Student: The target is an XRE family transcriptional regulator from an unclassified Pantoea: MDGHTSPARFLAYLLTEHDISETQLCDRCGLDSDIAWAFLAGHLPVTQTLAEQLGTVFHSPGFWLTRQAIWMRARSDADAQAGCDGTPPC
The starting binder is a nanobody: QVQLVESGGGSVQAGGSLRLSCAASGVTSSIVVNGWFRQAPGKQREFVAAISRKGGTTYYADSVKGRFTITRDNAKNTMYLQMDSLKPEDTAVYYCNAYVRLSANRYEEYWGQGTQVTVSS

Folding the sequences together gives this model.
Amino acid sequence: MDGHTSPARFLAYLLTEHDISETQLCDRCGLDSDIAWAFLAGHLPVTQTLAEQLGTVFHSPGFWLTRQAIWMRARSDADAQAGCDGTPPC
Amino acid sequence: QVQLVESGGGSVQAGGSLRLSCAASGVTSSIVVNGWFRQAPGKQREFVAAISRKGGTTYYADSVKGRFTITRDNAKNTMYLQMDSLKPEDTAVYYCNAYVRLSANRYEEYWGQGTQVTVSS
């Protein structure tokens, strides 16, 4: 259940809750704006670099890496139960 | 509309190197991020590396960091993945992709056909 929210959707929630724009996110976290947008669209995973950047403002780098791992595990479990083995994106 | 063509795949012994290329054509100025993904038989497709158009900012999966290098030649509309210190677990079909932003909330994702990389011990 805790793994159903992707890191991207969780970040989007934080931005809305704290009234932070994408521009402010990029400025505060030192993010490339195109990378930030692609991440928020669900196309890029949390990497070590991105976790470090996000963790400067939101939680910690470890938080983002852990949330990515939980999300990936939850997706893998759901794919196995639904019979969706290795078919991208599932 | 963007077309992507991978090349440079093949077979190599463990510890060896390969360089993959991804040539882009069409409306390439709208590409904002290029990436490499891979899929081994029976496994989910996984992220390998990405590079931004604007700043050339690079991102790597932990499993390849320090061994793989993504670069981009904007003049040739081609990106590269230099793969060094290859291991048998790097065996997969490698796909390049392009992420195109059409508007604030509209995007398109384009994929190449894939190129096989086989690393034998």
């Amino acid at each position: 259940m805790d793994g159903h929210t992707s890191p991207a959707r969780f970040l989007a929630y934080l931005l809305t809750e704290h009234d932070i724009s994408e521009t402010q996110l990029c400025d505060r976290c030192g993010l490339d704006s195109d990378i930030a947008w692609a991440f928020l669209a669900g196309h890029l995973p949390v990497t070590q670099t991105l976790a470090e950047q996000l963790g400067t403002v939101f939680h910690s780098p470890g938080f983002w890496l852990t949330r990515q791992a939980i999300w990936m595990r939850a997706r893998s479990d759901a794919d196995a139960q639904a019979g969706c083995d290795g078919t991208p994106p599932c | 509309q963007v077309q992507l063509v991978e090349s440079g795949g093949g077979s190599v012994q463990a510890g060896g190197s390969l360089r993959l290329s991804c040539a882009a054509s069409g409306v390439t100025s709208s590409i904002v991020v290029n990436g490499w993904f891979r899929q081994a038989p029976g496994k989910q497709r996984e992220f390998v590396a990405a590079i931004s158009r604007k700043g050339g900012t690079t991102y790597y999966a932990d499993s390849v960091k320090g061994r793989f290098t993504i670069t981009r030649d904007n003049a040739k509309n081609t990106m590269y993945l230099q793969m060094d210190s290859l291991k048998p677990e790097d065996t997969a079909v490698y796909y390049c992709n392009a992420y195109v932003r059409l508007s604030a909330n509209r995007y398109e994702e384009y994929w190449g056909q894939g190129t096989q990389v086989t690393v034998s011990s």
How does it sit?

Tutor: Numbered sequentially along each chain, its CDR1 and CDR2 meet the target's D32, D34 and I35, while CDR3 covers target W37, A38 and H43. The framework adds contacts, including to target P45, T47 and D79. None of these binders has been made or assayed; structures and outcomes alike are computed.

Student: The first candidate has K54->P, Y59->H and R101->T. K54 grazes target D32, S33 and D34, and R101 rests on target W37. Y59 lies against target I35, T47, T49 and L50, hydrogen-bonding to Q53.

Tutor: It underperforms badly in silico, with no reliable pose. Shrinking the well-connected tyrosine may be costly, but the swaps can't be separated.

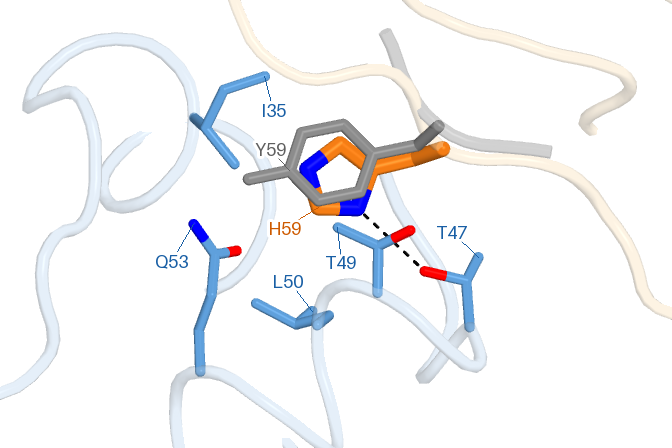
Y59->H near target I35, T47 and L50, with the old side chain gray, the new one orange and target residues blue. These views use one predicted model apiece and draw its polar contacts as dashes; the description keeps to bonds found in a majority of the models.

Student: What about S52->W with R101->G? S52 hydrogen-bonds to target D32 and touches I35; R101 meets target W37.

Tutor: The pair is predicted to impair binding severely, and its placement is uncertain. Tryptophan may crowd serine's spot, while glycine offers no side chain for packing.

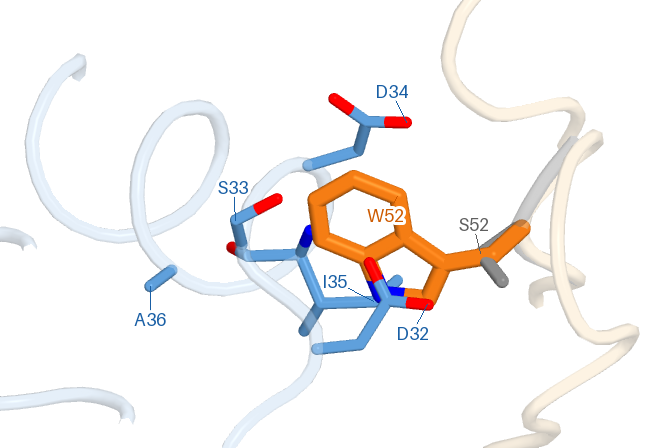
S52->W overlaid on the parent's pose, near target D32, D34 and I35.

Student: And R53->K, T57->S and A104->V? T57 hydrogen-bonds to target D32, while R53 and A104 only brush target D34 and W37, respectively.

Tutor: These are predicted to be harmless, with no gain, so the parent stays. S57 keeps the bond to target D32, suggesting that the hydroxyl is what counts. K53 has no lasting contact, and V104 remains marginal.

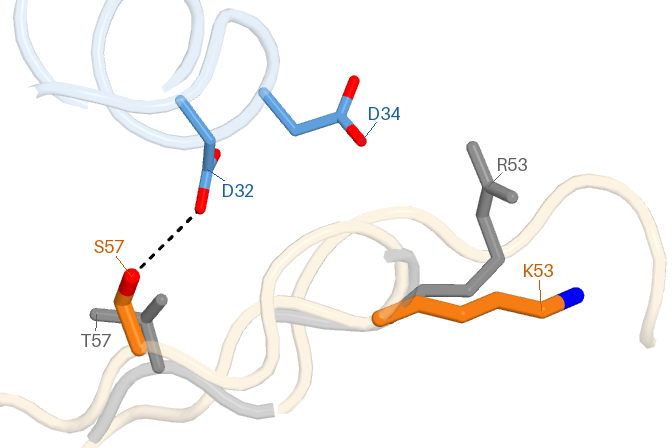
T57->S and R53->K beside target D32 and D34.

Student: Next come A50->Y, R53->Y and K54->S. A50 skims target L44, and the other two skim the area around target D34.

Tutor: This comes out behind in the prediction. Y50 packs against target H43 and L44 and bonds to H43's backbone, but binder Q44 loses its bond to target D79. Removing two positive charges near an acidic patch may also hurt.

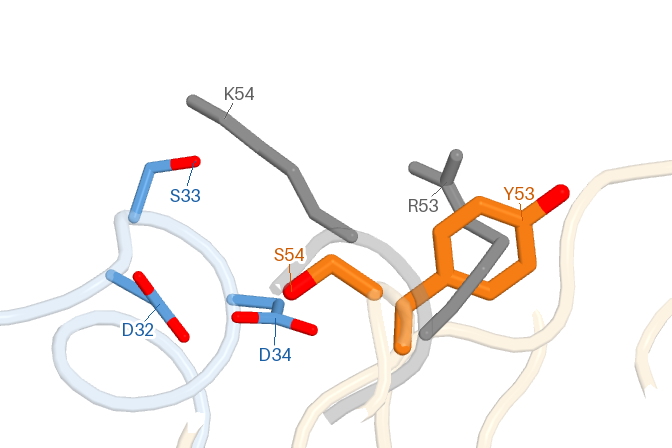
K54->S and R53->Y beside target D32, S33 and D34.

Student: How about Y59->R and E109->D? Y59 spans target I35, T47 and L50, and E109 hydrogen-bonds to target H43.

Tutor: Together they are predicted to be very harmful. No trustworthy pose emerges; arginine's charge may suit that partly nonpolar surface poorly, and aspartate has less reach than glutamate.

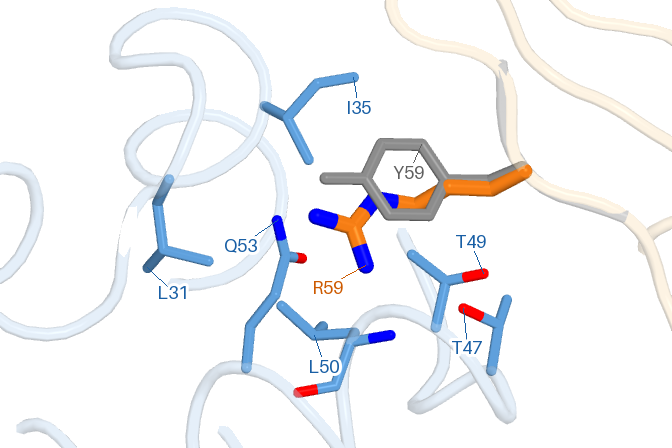
Y59->R overlaid on the parent's pose, near target I35, T47 and L50.

Student: V32->I and R53->E? V32 sits against target D34, which R53 just reaches.

Tutor: The candidate falls far behind in the prediction, without a dependable pose. Glutamate might be repelled by the target's aspartates, or isoleucine might be too bulky.

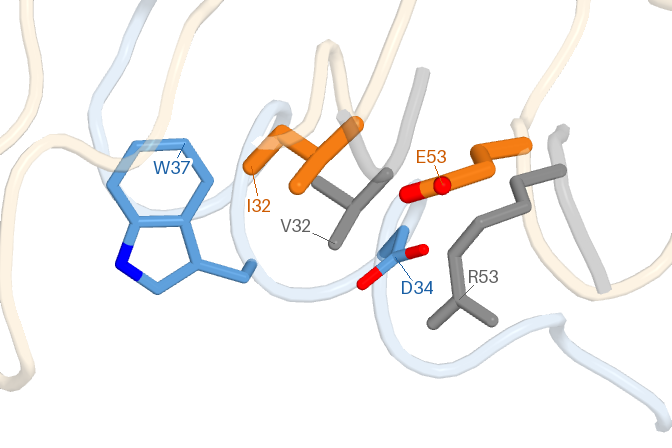
V32->I and R53->E with target D34 and W37.

Student: Take A104->F and E109->P. A104 grazes target W37, and E109 bonds to target H43.

Tutor: It comes out level in the prediction. F104 makes no stable contact and P109 hardly reaches target H43, but binder N97 now hydrogen-bonds to that histidine, perhaps compensating.

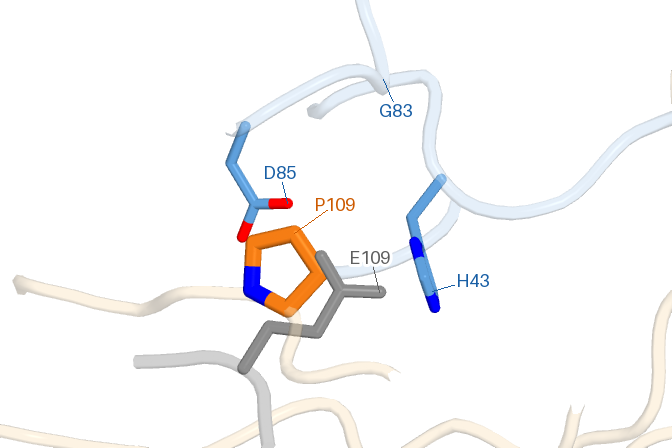
E109->P with target H43, G83 and D85.

Student: And R53->S with E109->W, replacing a light touch on target D34 and that same bond to target H43?

Tutor: Again there is little change in silico, and neither swap is kept. S53 has no lasting contact. Binder W109 and F37 pack against target H43, and binder N97 bonds to it, so the glutamate seems replaceable.

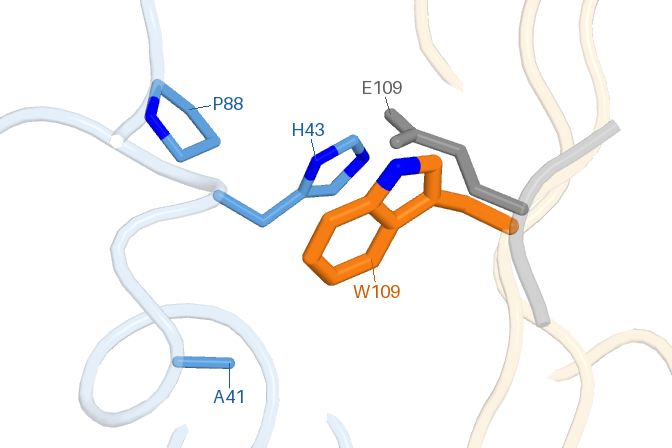
E109->W with target A41, H43 and P88.

Student: What of S52->Y and A104->I? The serine contacts target D32 and I35; the alanine skims target W37.

Tutor: They are predicted to impair binding greatly, leaving the pose unresolved. Since position 104 has tolerated valine and phenylalanine, crowding at 52 is the likelier cause.

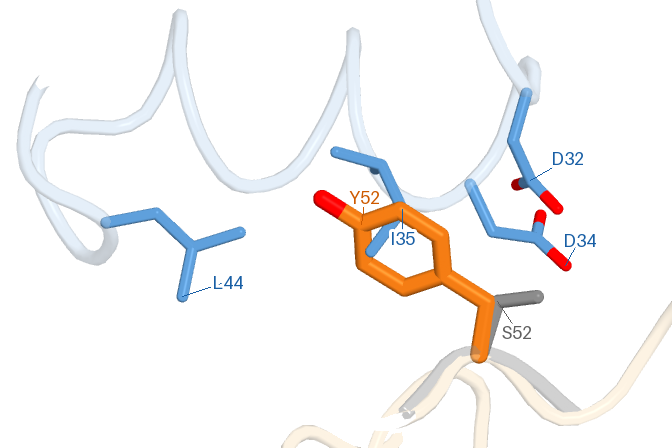
S52->Y overlaid on the parent's pose, near target D32, D34 and I35.

Student: Then R101->A and A104->T? Both old residues touch target W37, the alanine only faintly.

Tutor: This underperforms in silico. Neither replacement holds a contact, though binder S52 and G55 gain interactions with target D32. Arginine's long side chain probably provides useful cover for the tryptophan ring.

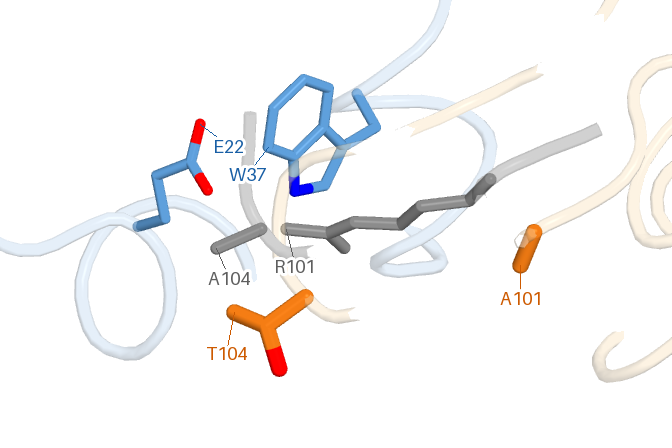
R101->A and A104->T with target E22 and W37.

Student: How do V32->E, S52->Y and R101->K fare? V32 touches target D34, S52 target D32 and I35, and R101 target W37.

Tutor: They come out far behind in the prediction, with no credible pose. An added acid near target D34 and a large ring at binder position 52 are both plausible causes.

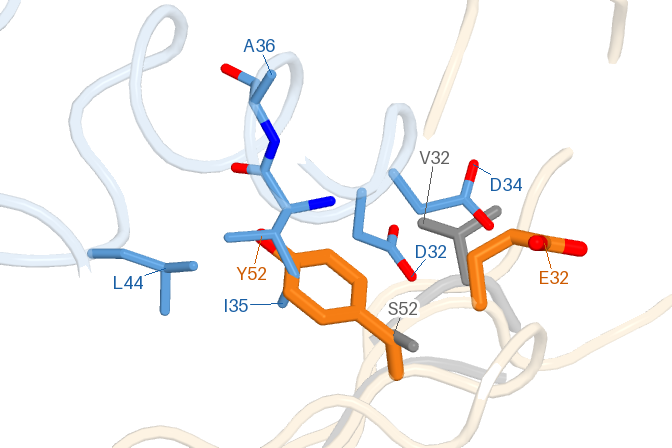
S52->Y and V32->E overlaid on the parent's pose, near target D32, D34 and I35.

Student: Consider S52->D and Y59->K. S52 bonds to target D32, and Y59 covers target I35, T47 and L50.

Tutor: The combination is predicted to be strongly harmful and can't be placed reliably. Aspartate would face another acid, and lysine lacks tyrosine's broad packing surface; either could be responsible.

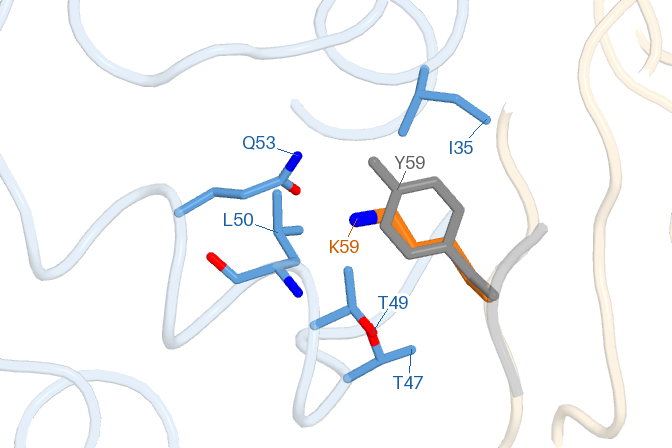
Y59->K overlaid on the parent's pose, near target I35, T47 and L50.

Student: What about S52->R and R101->G, changing the contacts with target D32, I35 and W37?

Tutor: That underperforms by a wide margin in silico, with no clear pose. Arginine's charge complements the acidic patch, but it may not fit, and losing the side chain at 101 clouds the comparison.

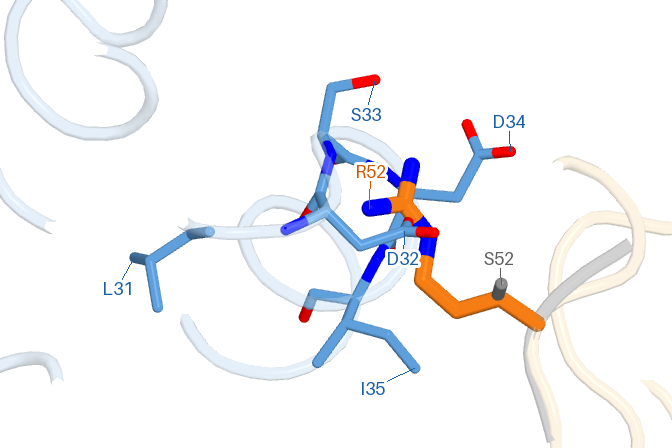
S52->R overlaid on the parent's pose, near target D32, D34 and I35.

Student: Next are R101->Y, N105->D and Y107->H. All three old residues touch target W37, N105 only lightly, and Y107 also meets target H43.

Tutor: The set is predicted to impair binding. Y101 and H107 still lie against target W37, but H107 misses target H43 and D105 has no stable contact. These contacts don't single out a cause.

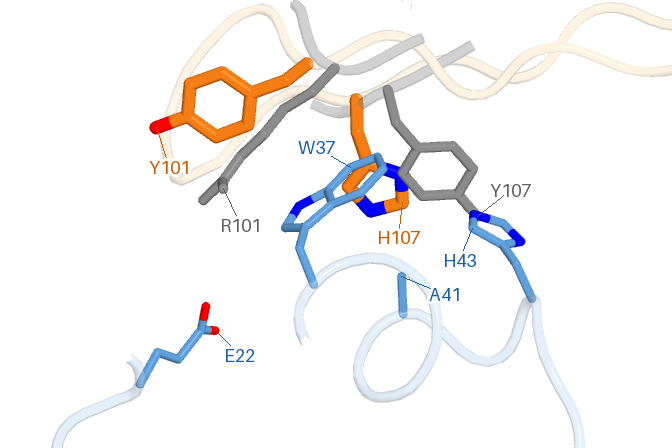
Y107->H and R101->Y with target W37, A41 and H43.

Student: And S52->T with A104->F? S52 contacts target D32 and I35, while A104 brushes target W37.

Tutor: It lands far behind in the prediction, its pose uncertain. A104->F is tolerated in an earlier candidate, so suspicion falls on threonine: even one extra methyl may be too much at 52.

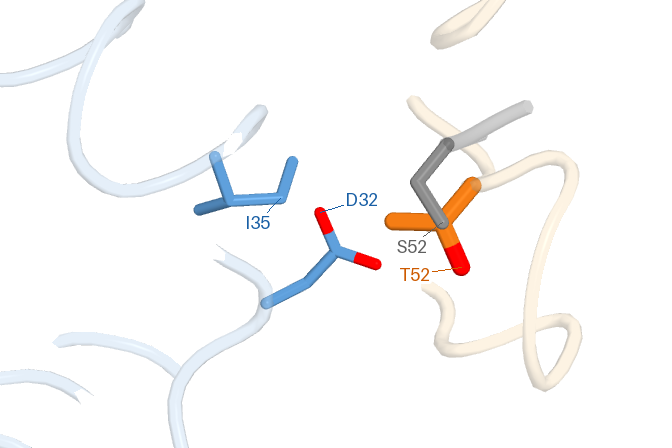
S52->T beside target D32 and I35.

Student: How about S52->D, A104->Y and Y107->L? S52 bonds to target D32, A104 grazes target W37, and Y107 leans on target W37 and H43.

Tutor: These are predicted to be very harmful, and no reliable pose results. Charge repulsion at 52 and the missing ring at 107 could both contribute.

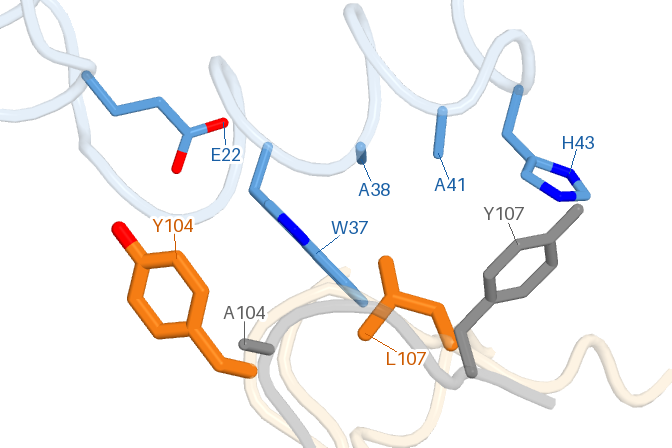
Y107->L and A104->Y overlaid on the parent's pose, near target W37, A41 and H43.

Student: Now K54->R, N105->T and Y107->H. K54 skims target D32, S33 and D34, N105 skims target W37, and Y107 rests on target W37 and H43.

Tutor: This outperforms the parent in silico, and all three swaps carry forward. R54 forms a salt bridge with target D34 and hydrogen-bonds to S33. H107 packs against target W37 and A41 and bonds to H43, while T105 has no lasting contact. Binder Y59 trades target T49 and Q53 for L44 and the P45 backbone. Arginine's pairing with the acidic patch is an appealing explanation, since H107 also appears in a losing candidate, but no swap is isolated.

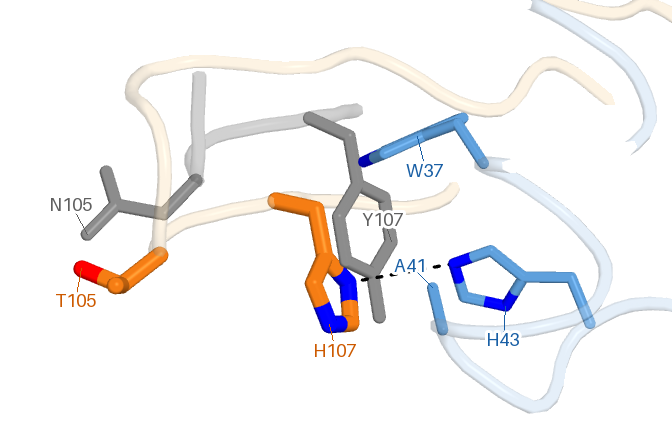
Y107->H and N105->T with target W37, A41 and H43.

Student: On that parent, what do G55->S and Y99->F do? G55 has no stable contact; Y99 lies against target W37 and H43, bonding to the latter's backbone.

Tutor: They are predicted to improve binding, and both join the parent. S55 adds a hydrogen bond to target D32. F99 gives up the hydroxyl's bond but nestles against target W37, A38, A41 and H43. Binder S52 and E109 gain bonds to target D34 and H43, respectively, while R54's bond to target S33 and some packing on target I35 disappear. The added serine, a snugger ring or both may explain the gain.

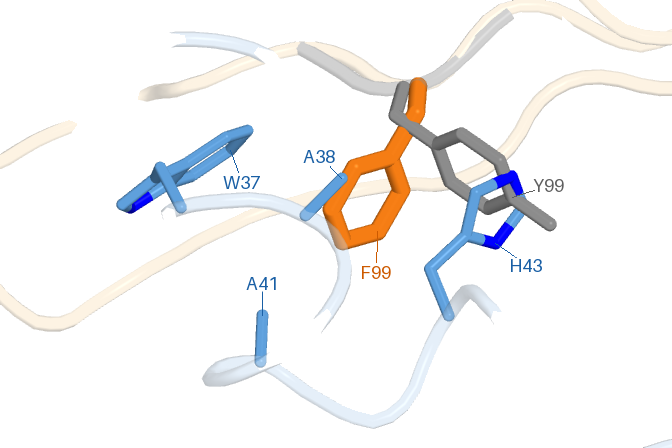
Y99->F among target W37, A38, A41 and H43.

Student: And V33->A, S52->V and F99->L? V33 and S52 touch target D34, the serine with a hydrogen bond, and F99 covers target W37, A38, A41 and H43.

Tutor: This underperforms heavily in silico, with no dependable pose, so the parent stands. Valine removes a hydroxyl and adds branching, while the other swaps probably thin the packing.

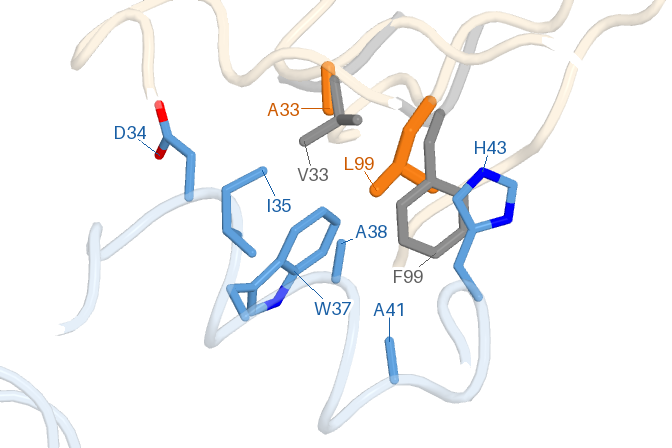
F99->L and V33->A overlaid on the parent's pose, near target D34, W37 and H43.

Student: Which design is best overall?

Tutor: The one carrying K54->R, G55->S, Y99->F, N105->T and Y107->H. It comes out far ahead of the start in the prediction, with a confidently modelled interface: QVQLVESGGGSVQAGGSLRLSCAASGVTSSIVVNGWFRQAPGKQREFVAAISRRSGTTYYADSVKGRFTITRDNAKNTMYLQMDSLKPEDTAVYYCNAFVRLSATRHEEYWGQGTQVTVSS

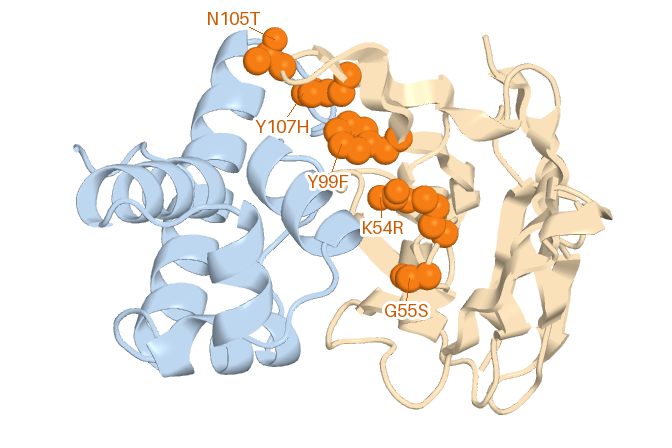
The final complex, with the target pale blue, the binder pale orange and side chains that differ from the start as orange spheres.

Student: So what does this target want from a binder?

Tutor: Around the target's acidic D32 and D34, the predictions favor small hydroxyl side chains at binder positions 52, 55 and 57, with arginine at 54. Against target W37 and H43, they favor the rings of binder F99 and H107, alongside the long R101. Binder Y59 supplies a broad ring and hydrogen bonding to the surface around target I35, L44, T47 and L50. Binder positions 53, 104 and 109 look more forgiving.

The predictions argue against adding acids near the target's aspartates, stripping cover from its W37, or replacing binder S52 or Y59. Every candidate that changes either of those two falls far behind, though always with other swaps present, so these preferences remain inferences.